The starting design is a helical minibinder of 86 residues, set against a Fibrobacter succinogenes major paralogous domain-containing protein from Chlorobaculum.

Target sequence: MKRYKPTYRLRLLLAVVLLLASGCAKPDQSVRSIAIGKQIWMAENLAIDRYSNGDPICHARSVEEWNDAISRHEGAWCDYGNQPANGRLYNWFAVADPRGLAPEGWHVPTDAEWRELEAVTGGRGFETAFTGSRNCLGIFFGKGSSAFFWTATPSGEFDAWNREISEGSGKLQRVRVAKGLGLSVRCVKNREK

Starting binder: MTKFEIMKRMFETIVEIFGDKYSSIEEIYNDKKARRILNSASSLKELKEFIEFLKERGIGDDIEDLTEEEIDELLFDFYKEKLENA

The predicted pose of the binder on its target:
């Protein structure tokens, strides 16, 4: 069986600790988060279906719809395995869309922000479910064994940087991949000036 | 094209270079070199074109001797040529 950390139970414990750690204020239904060095990261993967301006993000329900979005360079999301509640994957065109993918107060981390996390942690211990990926051909891989996260940083015309982690290694790997892949998104909190 | 047909074509294309060492798509993805190639391609057509690029340069059975960095350099050269010829 996969890694011991089922996301539901761990996320509930983190939410309780964070609420208690925030002091005397009344409980808040805000996004659960975790501090890593000077950064504040969402404790869960992004699961939205609308850009910040309210426009729907294209929901690809088939290989054909997935390929069509890629060919148009249009932001899209899909459920892993095309099954509701299996976790949502986003292509990089959604990440880069000027309408804004991340919720108010948050952003998709840059490559440099992932590197900052890695400098603090050694690239290990990043808490995540292994939510898999979808390639540009529409084929799913890795749920239960690997997680893949977009950065907001492109790498040339066709690629963008991502971070990969497997259950076995537990270490974040920096890899560039085609912008059309469907990966998870984990947001980091905007820094105050 | 159906999901099965895509998986079959993907498998066949990778085997042209990596040989008959895989018994499933899962094994291909667990090979970091093959995964790097798959995840660089935006389409099946492009995947096939890269495999032909490798063959033209005499890279075949010895793909296993290349490092991930050498594969990245070949991918870079392929996309550079593709842009220059577009």
């Amino acid at each position: 069986m996969k890694r011991y950390k089922p996301t539901y139970r761990l996320r509930l414990l983190l939410a309780v600790v964070l609420l208690l750690a925030s002091g005397c204020a009344k409980p808040d239904q805000s996004v659960r988060s975790i501090a890593i060095g000077k950064q504040i990261w969402m404790a869960e993967n992004l699961a939205i279906d609308r850009y910040s301006n309210g426009d729907p993000i294209c929901h690809a329900r088939s290989v054909e719809e997935w390929n069509d979005a890629i060919s148009r360079h249009e932001g899209a999301w899909c459920d892993y395995g095309n099954q509701p509640a299996n976790g949502r994957l986003y292509n990089w065109f959604a990440v880069a869309d000027p309408r804004g993918l991340a919720p108010e107060g948050w952003h998709v981390p840059t490559d440099a922000e992932w590197r900052e996390l890695e400098a603090v942690t050694g690239g290990r211990g990043f808490e995540t479910a292994f939510t898999g990926s979808r390639n540009c051909l529409g084929i799913f891989f890795g749920k239960g064994s690997s997680a893949f996260f977009w950065t907001a940083t492109p790498s040339g015309e066709f690629d963008a940087w991502n971070r990969e982690i497997s259950e076995g290694s537990g270490k974040l790997q920096r890899v560039r991949v085609a912008k059309g892949l469907g990966l998870s998104v984990r947001c980091v909190k905007n820094r105050e000036k | 094209m159906t999901k099965f047909e895509i998986m079959k074509r993907m498998f066949e294309t990778i085997v042209e270079i990596f040989g008959d060492k895989y018994s499933s798509i899962e094994e291909i993805y667990n090979d970091k070199k093959a995964r790097r190639i798959l995840n660089s391609a935006s389409s099946l057509k492009e995947l096939k074109e890269f495999i032909e690029f490798l063959k033209e340069r005499g890279i075949g059975d010895d793909i296993e001797d290349l490092t991930e960095e050498e594969i990245d350099e070949l991918l870079f050269d392929f996309y550079k040529e593709k842009l220059e010829n577009a």

The binder's I6, M7, M10 and L44 cover the target's L137 and I139. In the second helix, E26 and Y29 lie against target F141. From the third, R35 pairs with target E164, R36 rests on target V175, and N39 makes a backbone hydrogen bond to target A178. In the sixth, Y79 and L83 meet target F158. Every structure and outcome here is computed, and none has been confirmed by experiment. Each variant is compared with the best design so far, the parent sequence.

The M10I and E26L variant looks, in the prediction, like a far worse binder than the parent sequence. M10 lay against target L137 and E26 against target F141, but the variant has no reliable placement. Branched isoleucine may fit poorly where flexible methionine sat, though either substitution could be responsible.

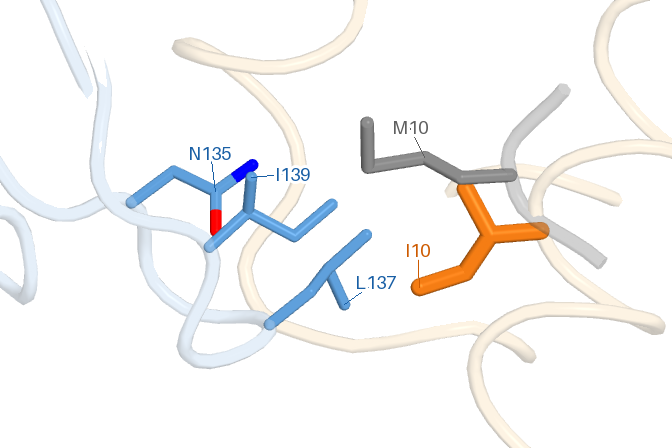
M10I near target N135, L137 and I139, with the old side chain gray, the new one orange and target residues blue. In every panel, a dashed line is a polar contact in that particular model; only those that persist from model to model count as bonds in the text.

Within the binder, R35L with S43F sharply decreases predicted affinity, leaving the pose uncertain. Leucine cannot replace the salt bridge from R35 to target E164, and phenylalanine adds bulk where S43 only grazed target L137.

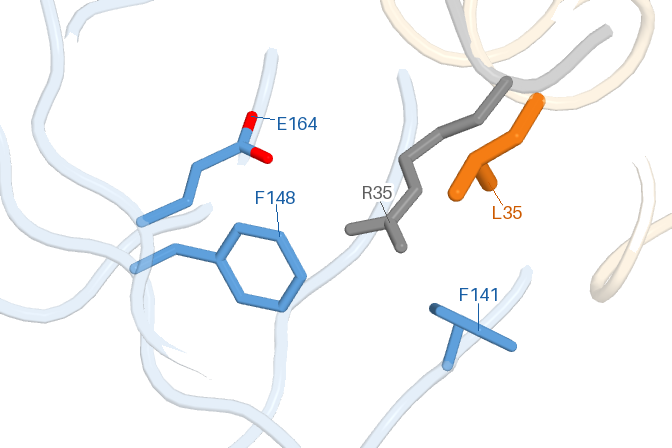
R35L beside target F141, F148 and E164.

The binder bearing K33E and L83E is predicted to stick far less well than the parent sequence, and finds no clear position. K33 had no consistent target contact, whereas L83 rested on target F158. A carboxylate against that ring is the likelier problem.

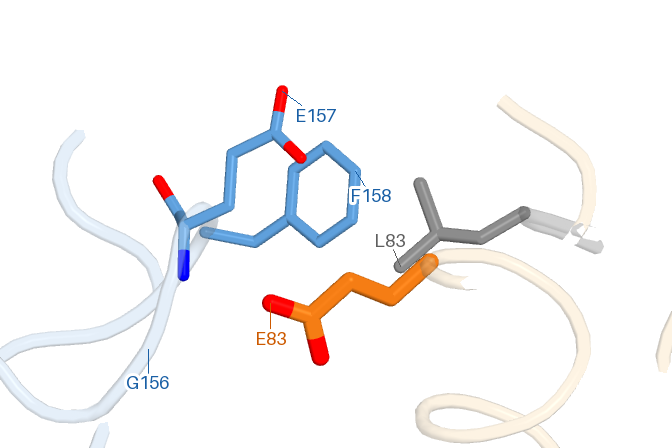
L83E, overlaid on the parent pose, near target E157 and F158.

With R36M and S42Y in place, predicted binding rises greatly. S42 merely brushed target C136 and A178. Tyrosine packs against both, reaches target I70 and F158, and hydrogen bonds to the backbone of target F158 and K179. M36 makes less contact with target V175 than arginine did, so the tyrosine probably supplies the gain, its ring filling space while its hydroxyl finds polar partners. Both substitutions enter the parent sequence.

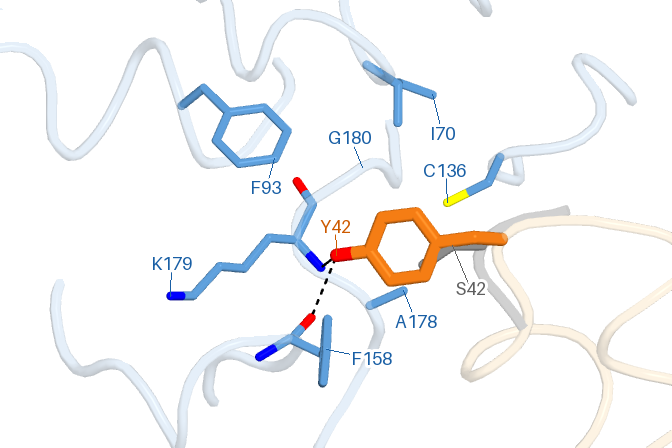
S42Y among target I70, C136, F158, A178 and K179.

A41D and L44E likely make a far looser binder, with no dependable pose. A41 lightly touched target C136, and L44 leaned on target L137. Both now bring negative charge to a nonpolar surface, where shedding water would be costly.

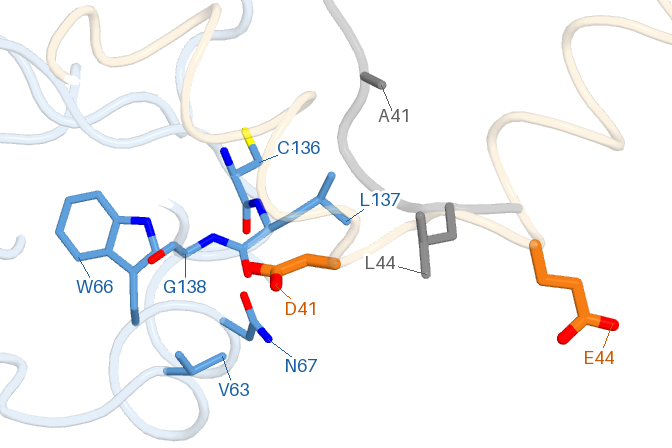
A41D and L44E, overlaid on the parent pose, near target C136 and L137.

Y29F with N39M is expected to lower affinity steeply, and the placement becomes unclear. Phenylalanine keeps the ring that met target F141 but lacks the hydroxyl for hydrogen bonding to target N135. Methionine may also be too long for the space N39 occupied against target V177 and L181.

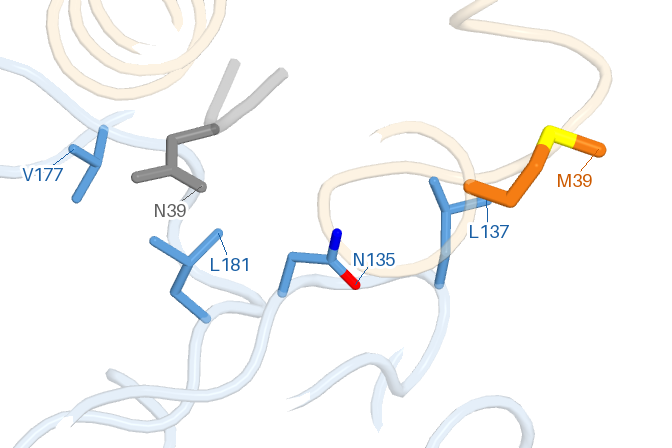
N39M, overlaid on the parent pose, near target N135, V177 and L181.

The K32E and D72L variant is modelled as a much worse binder, without a settled pose. In the parent sequence, K32 hydrogen bonds to target Q173 and D72 forms a salt bridge with target R176. One substitution reverses a charge and the other removes one, and this variant cannot separate their effects.

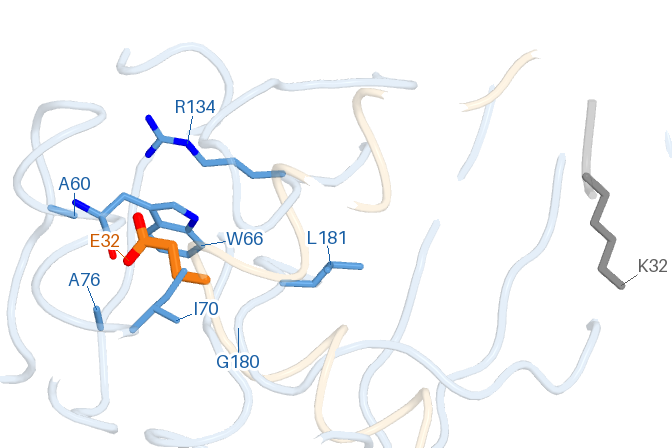
K32E, overlaid on the parent pose, with target residues including R134, G180 and L181.

Together, L44D and L47F greatly decrease computed affinity, and no convincing complex emerges. L44 packed against target L137, which L47 just reached. Aspartate again puts charge by that leucine, while the larger phenylalanine may disturb the binder's own packing.

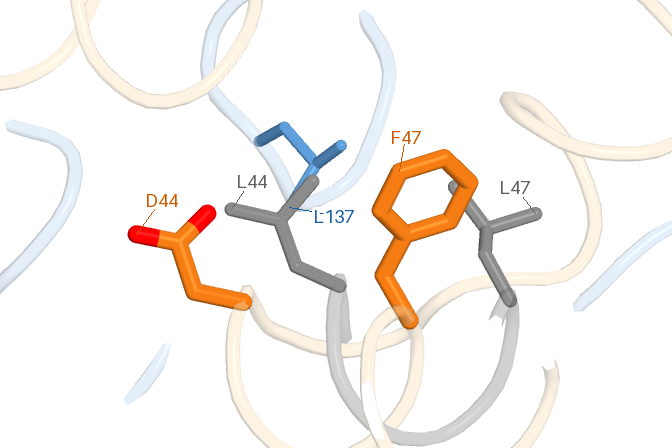
L44D and L47F beside target L137.

The binder bearing Y42H and D72E is expected to hold the target far more weakly. E72 preserves the salt bridge to target R176. Histidine still meets target F158 and A178, but loses target I70, C136 and both backbone hydrogen bonds, suggesting that its ring is too short. Elsewhere, binder F11 gains contact with target I139 as I6 loses it, and R35 leaves target F148.

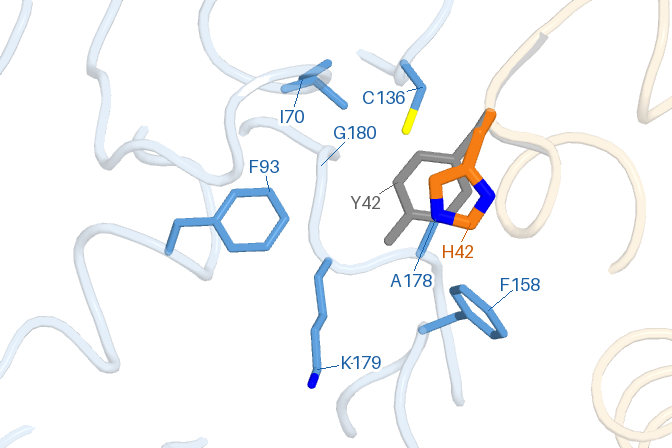
Y42H among target I70, C136, F158, A178 and K179.

With Y29R and K32N, predicted binding falls a long way and the pose is unresolved. Arginine replaces the aromatic ring that lay on target F141 beside the hydrogen bond to N135, and asparagine may be too short to reach target Q173 as lysine did.

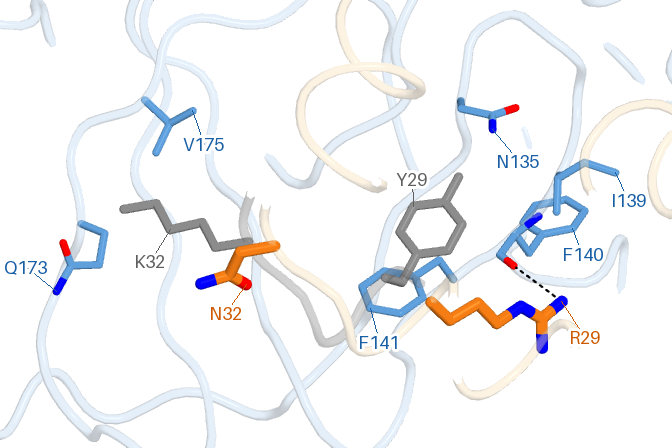
Y29R and K32N near target N135, F141 and Q173.

A41G and Y42L likely loosen binding greatly, leaving no trustworthy placement. Leucine is hydrophobic, but has neither tyrosine's reach nor a hydroxyl for the target backbone. Glycine gives up a light touch on target C136 and may make the binder's loop floppier.

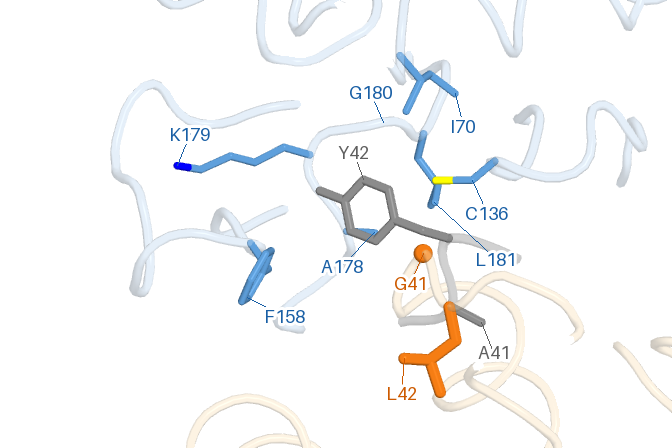
Y42L and A41G, overlaid on the parent pose, near target I70, C136 and F158.

I6L with N39D is expected to lower affinity. L6 keeps target L137 but loses I139, and binder R35 slips off target F148. D39 retains all of asparagine's contacts, although its charge now sits against nonpolar target V177 and L181. Lost packing or partly buried charge could explain the decline.

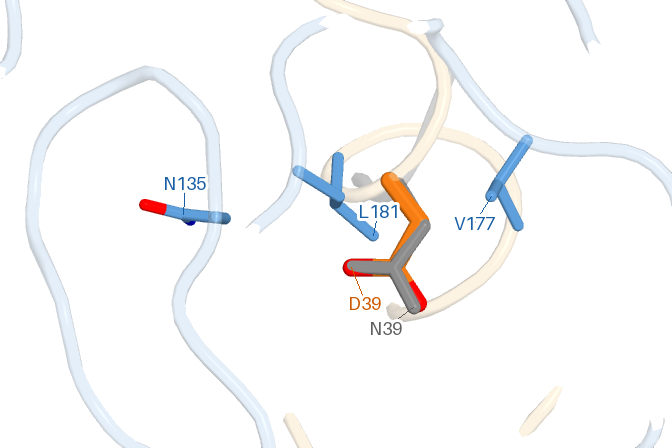
N39D beside target N135, V177 and L181.

The Y29M and Y42D variant looks far worse in the prediction, with no clear binding position. Both tyrosines combined packing with hydrogen bonding. Methionine offers little to target N135, and short, charged aspartate seems ill suited to the space between target I70 and F158.

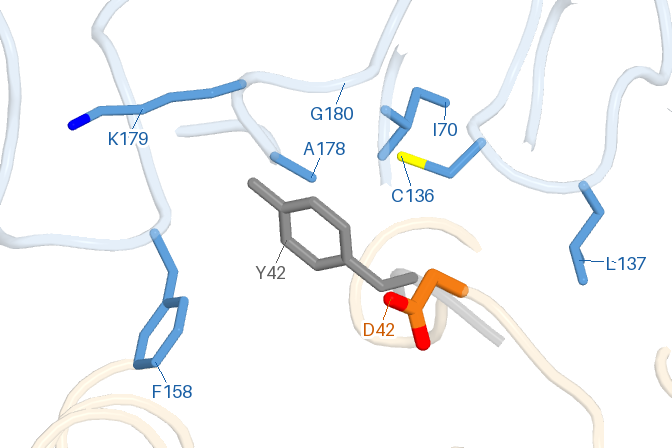
Y42D, overlaid on the parent pose, near target I70, C136 and F158.

Within the binder, Y42S with L44I strongly decreases predicted affinity. I44 still packs against target L137, while the restored serine only skims target C136, L137 and A178. This supports tyrosine as the source of the earlier gain, although the isoleucine may carry its own cost.

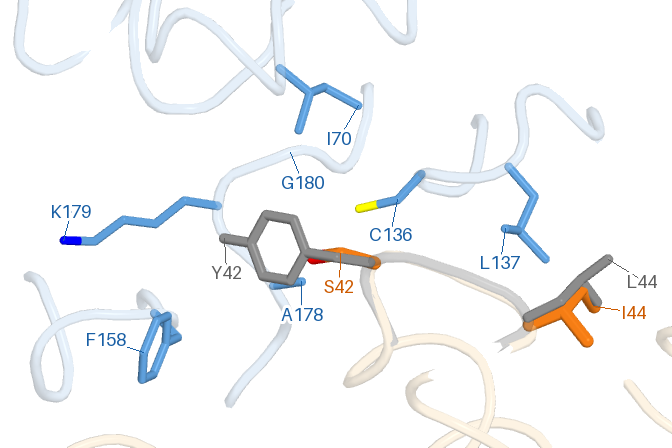
Y42S and L44I near target I70, C136, L137 and F158.

The binder bearing A41M and Y79K is predicted to stick better than the parent sequence. Like tyrosine, K79 packs against target F158, and it adds a salt bridge to target D159. Lysine plausibly suits this spot because its hydrocarbon stem can lie along the ring while its tip meets the acid. M41 adds a light touch on target A178 to the one on C136, and may contribute too. Both are carried forward.

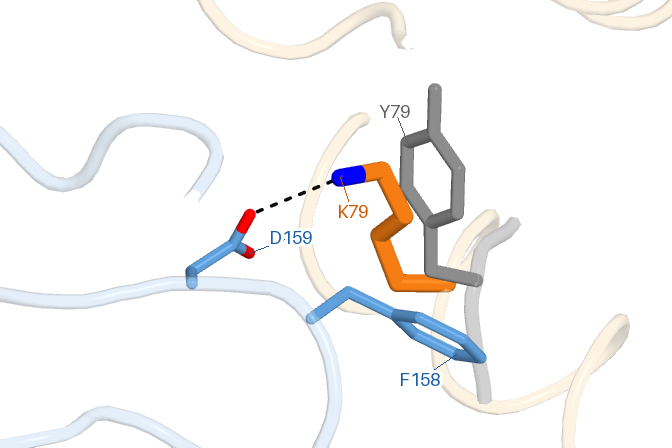
Y79K beside target F158 and D159.

With Y42V and D72E in place, computed binding falls. Of tyrosine's partners, valine keeps only target C136. E72 maintains the salt bridge to target R176 and also packs against it, while binder K32 stops packing on target Q173. The smaller residue at 42 is the likely cause, though the contacts do not explain why this loss is milder than with histidine.

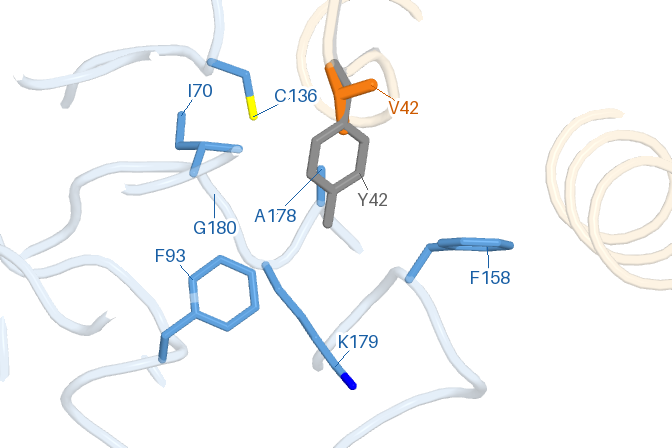
Y42V among target I70, C136, F158 and A178.

K3L and K32E likely make the binder neither tighter nor looser. K3 hardly reached target I139, whereas leucine packs against it and target V63. E32 loses target Q173 and sits near the like charge of target E164. A gain and a loss may cancel, or both may be small. Since K32E is tolerated here, D72L becomes the stronger suspect in their earlier pairing. The parent sequence is unchanged.

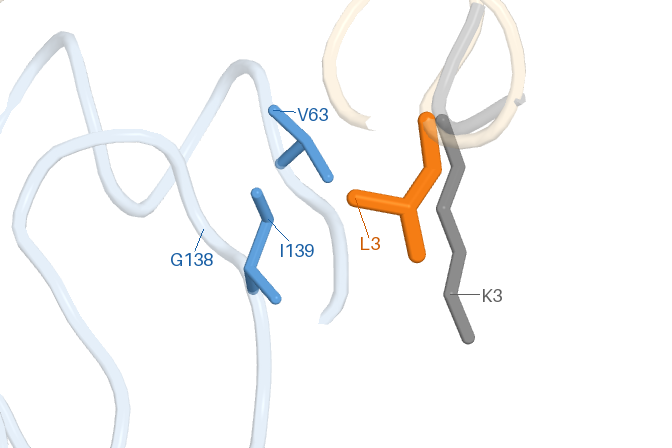
K3L near target V63, G138 and I139.

Y42H with S43I is expected to lower affinity greatly, and the pose is uncertain. Histidine again lacks the length with which tyrosine reached target I70 and the backbone, and branched isoleucine may crowd the loop where S43 grazed target L137.

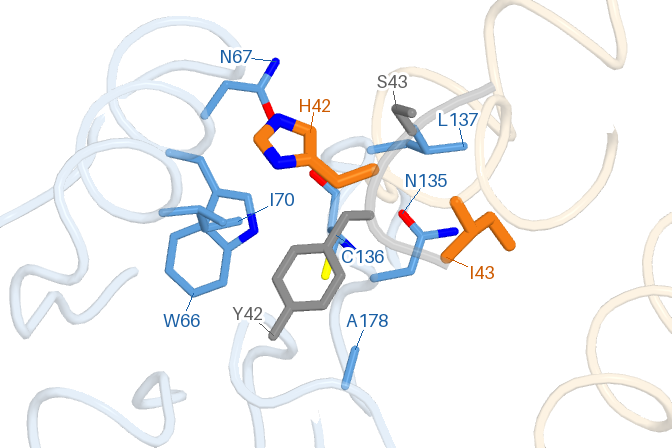
Y42H and S43I, overlaid on the parent pose, near target I70, C136 and L137.

The best design carries R36M, A41M, S42Y and Y79K. It has a confidently modelled interface and is predicted to bind far better than the start.

Final binder: MTKFEIMKRMFETIVEIFGDKYSSIEEIYNDKKARMILNSMYSLKELKEFIEFLKERGIGDDIEDLTEEEIDELLFDFKKEKLENA

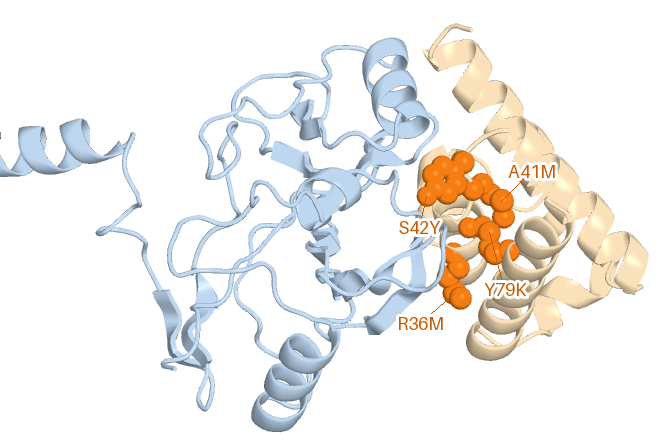
The final complex, with the target pale blue, the binder pale orange and the substituted side chains as orange spheres.

So what does this target want? Above all, the predictions favor tyrosine at binder position 42, packing among target I70, C136, F158 and A178 while hydrogen bonding to the backbone. Every variant that replaces it fares worse. They favor nonpolar side chains at 6, 7, 10 and 44 over target L137 and I139, and at 83 against target F158. Around these sit charged partners: R35 for target E164, an acid at 72 for target R176, and K79 for target D159. Y29 serves both target N135 and F141, and compact, neutral N39 fits against target V177 and L181.

The predictions argue against acids on the nonpolar patches, smaller residues at 42, bulk at 43, and giving up the salt bridges. Because the substitutions all come in pairs, each of these preferences is an inference, firmest where it recurs, as at position 42.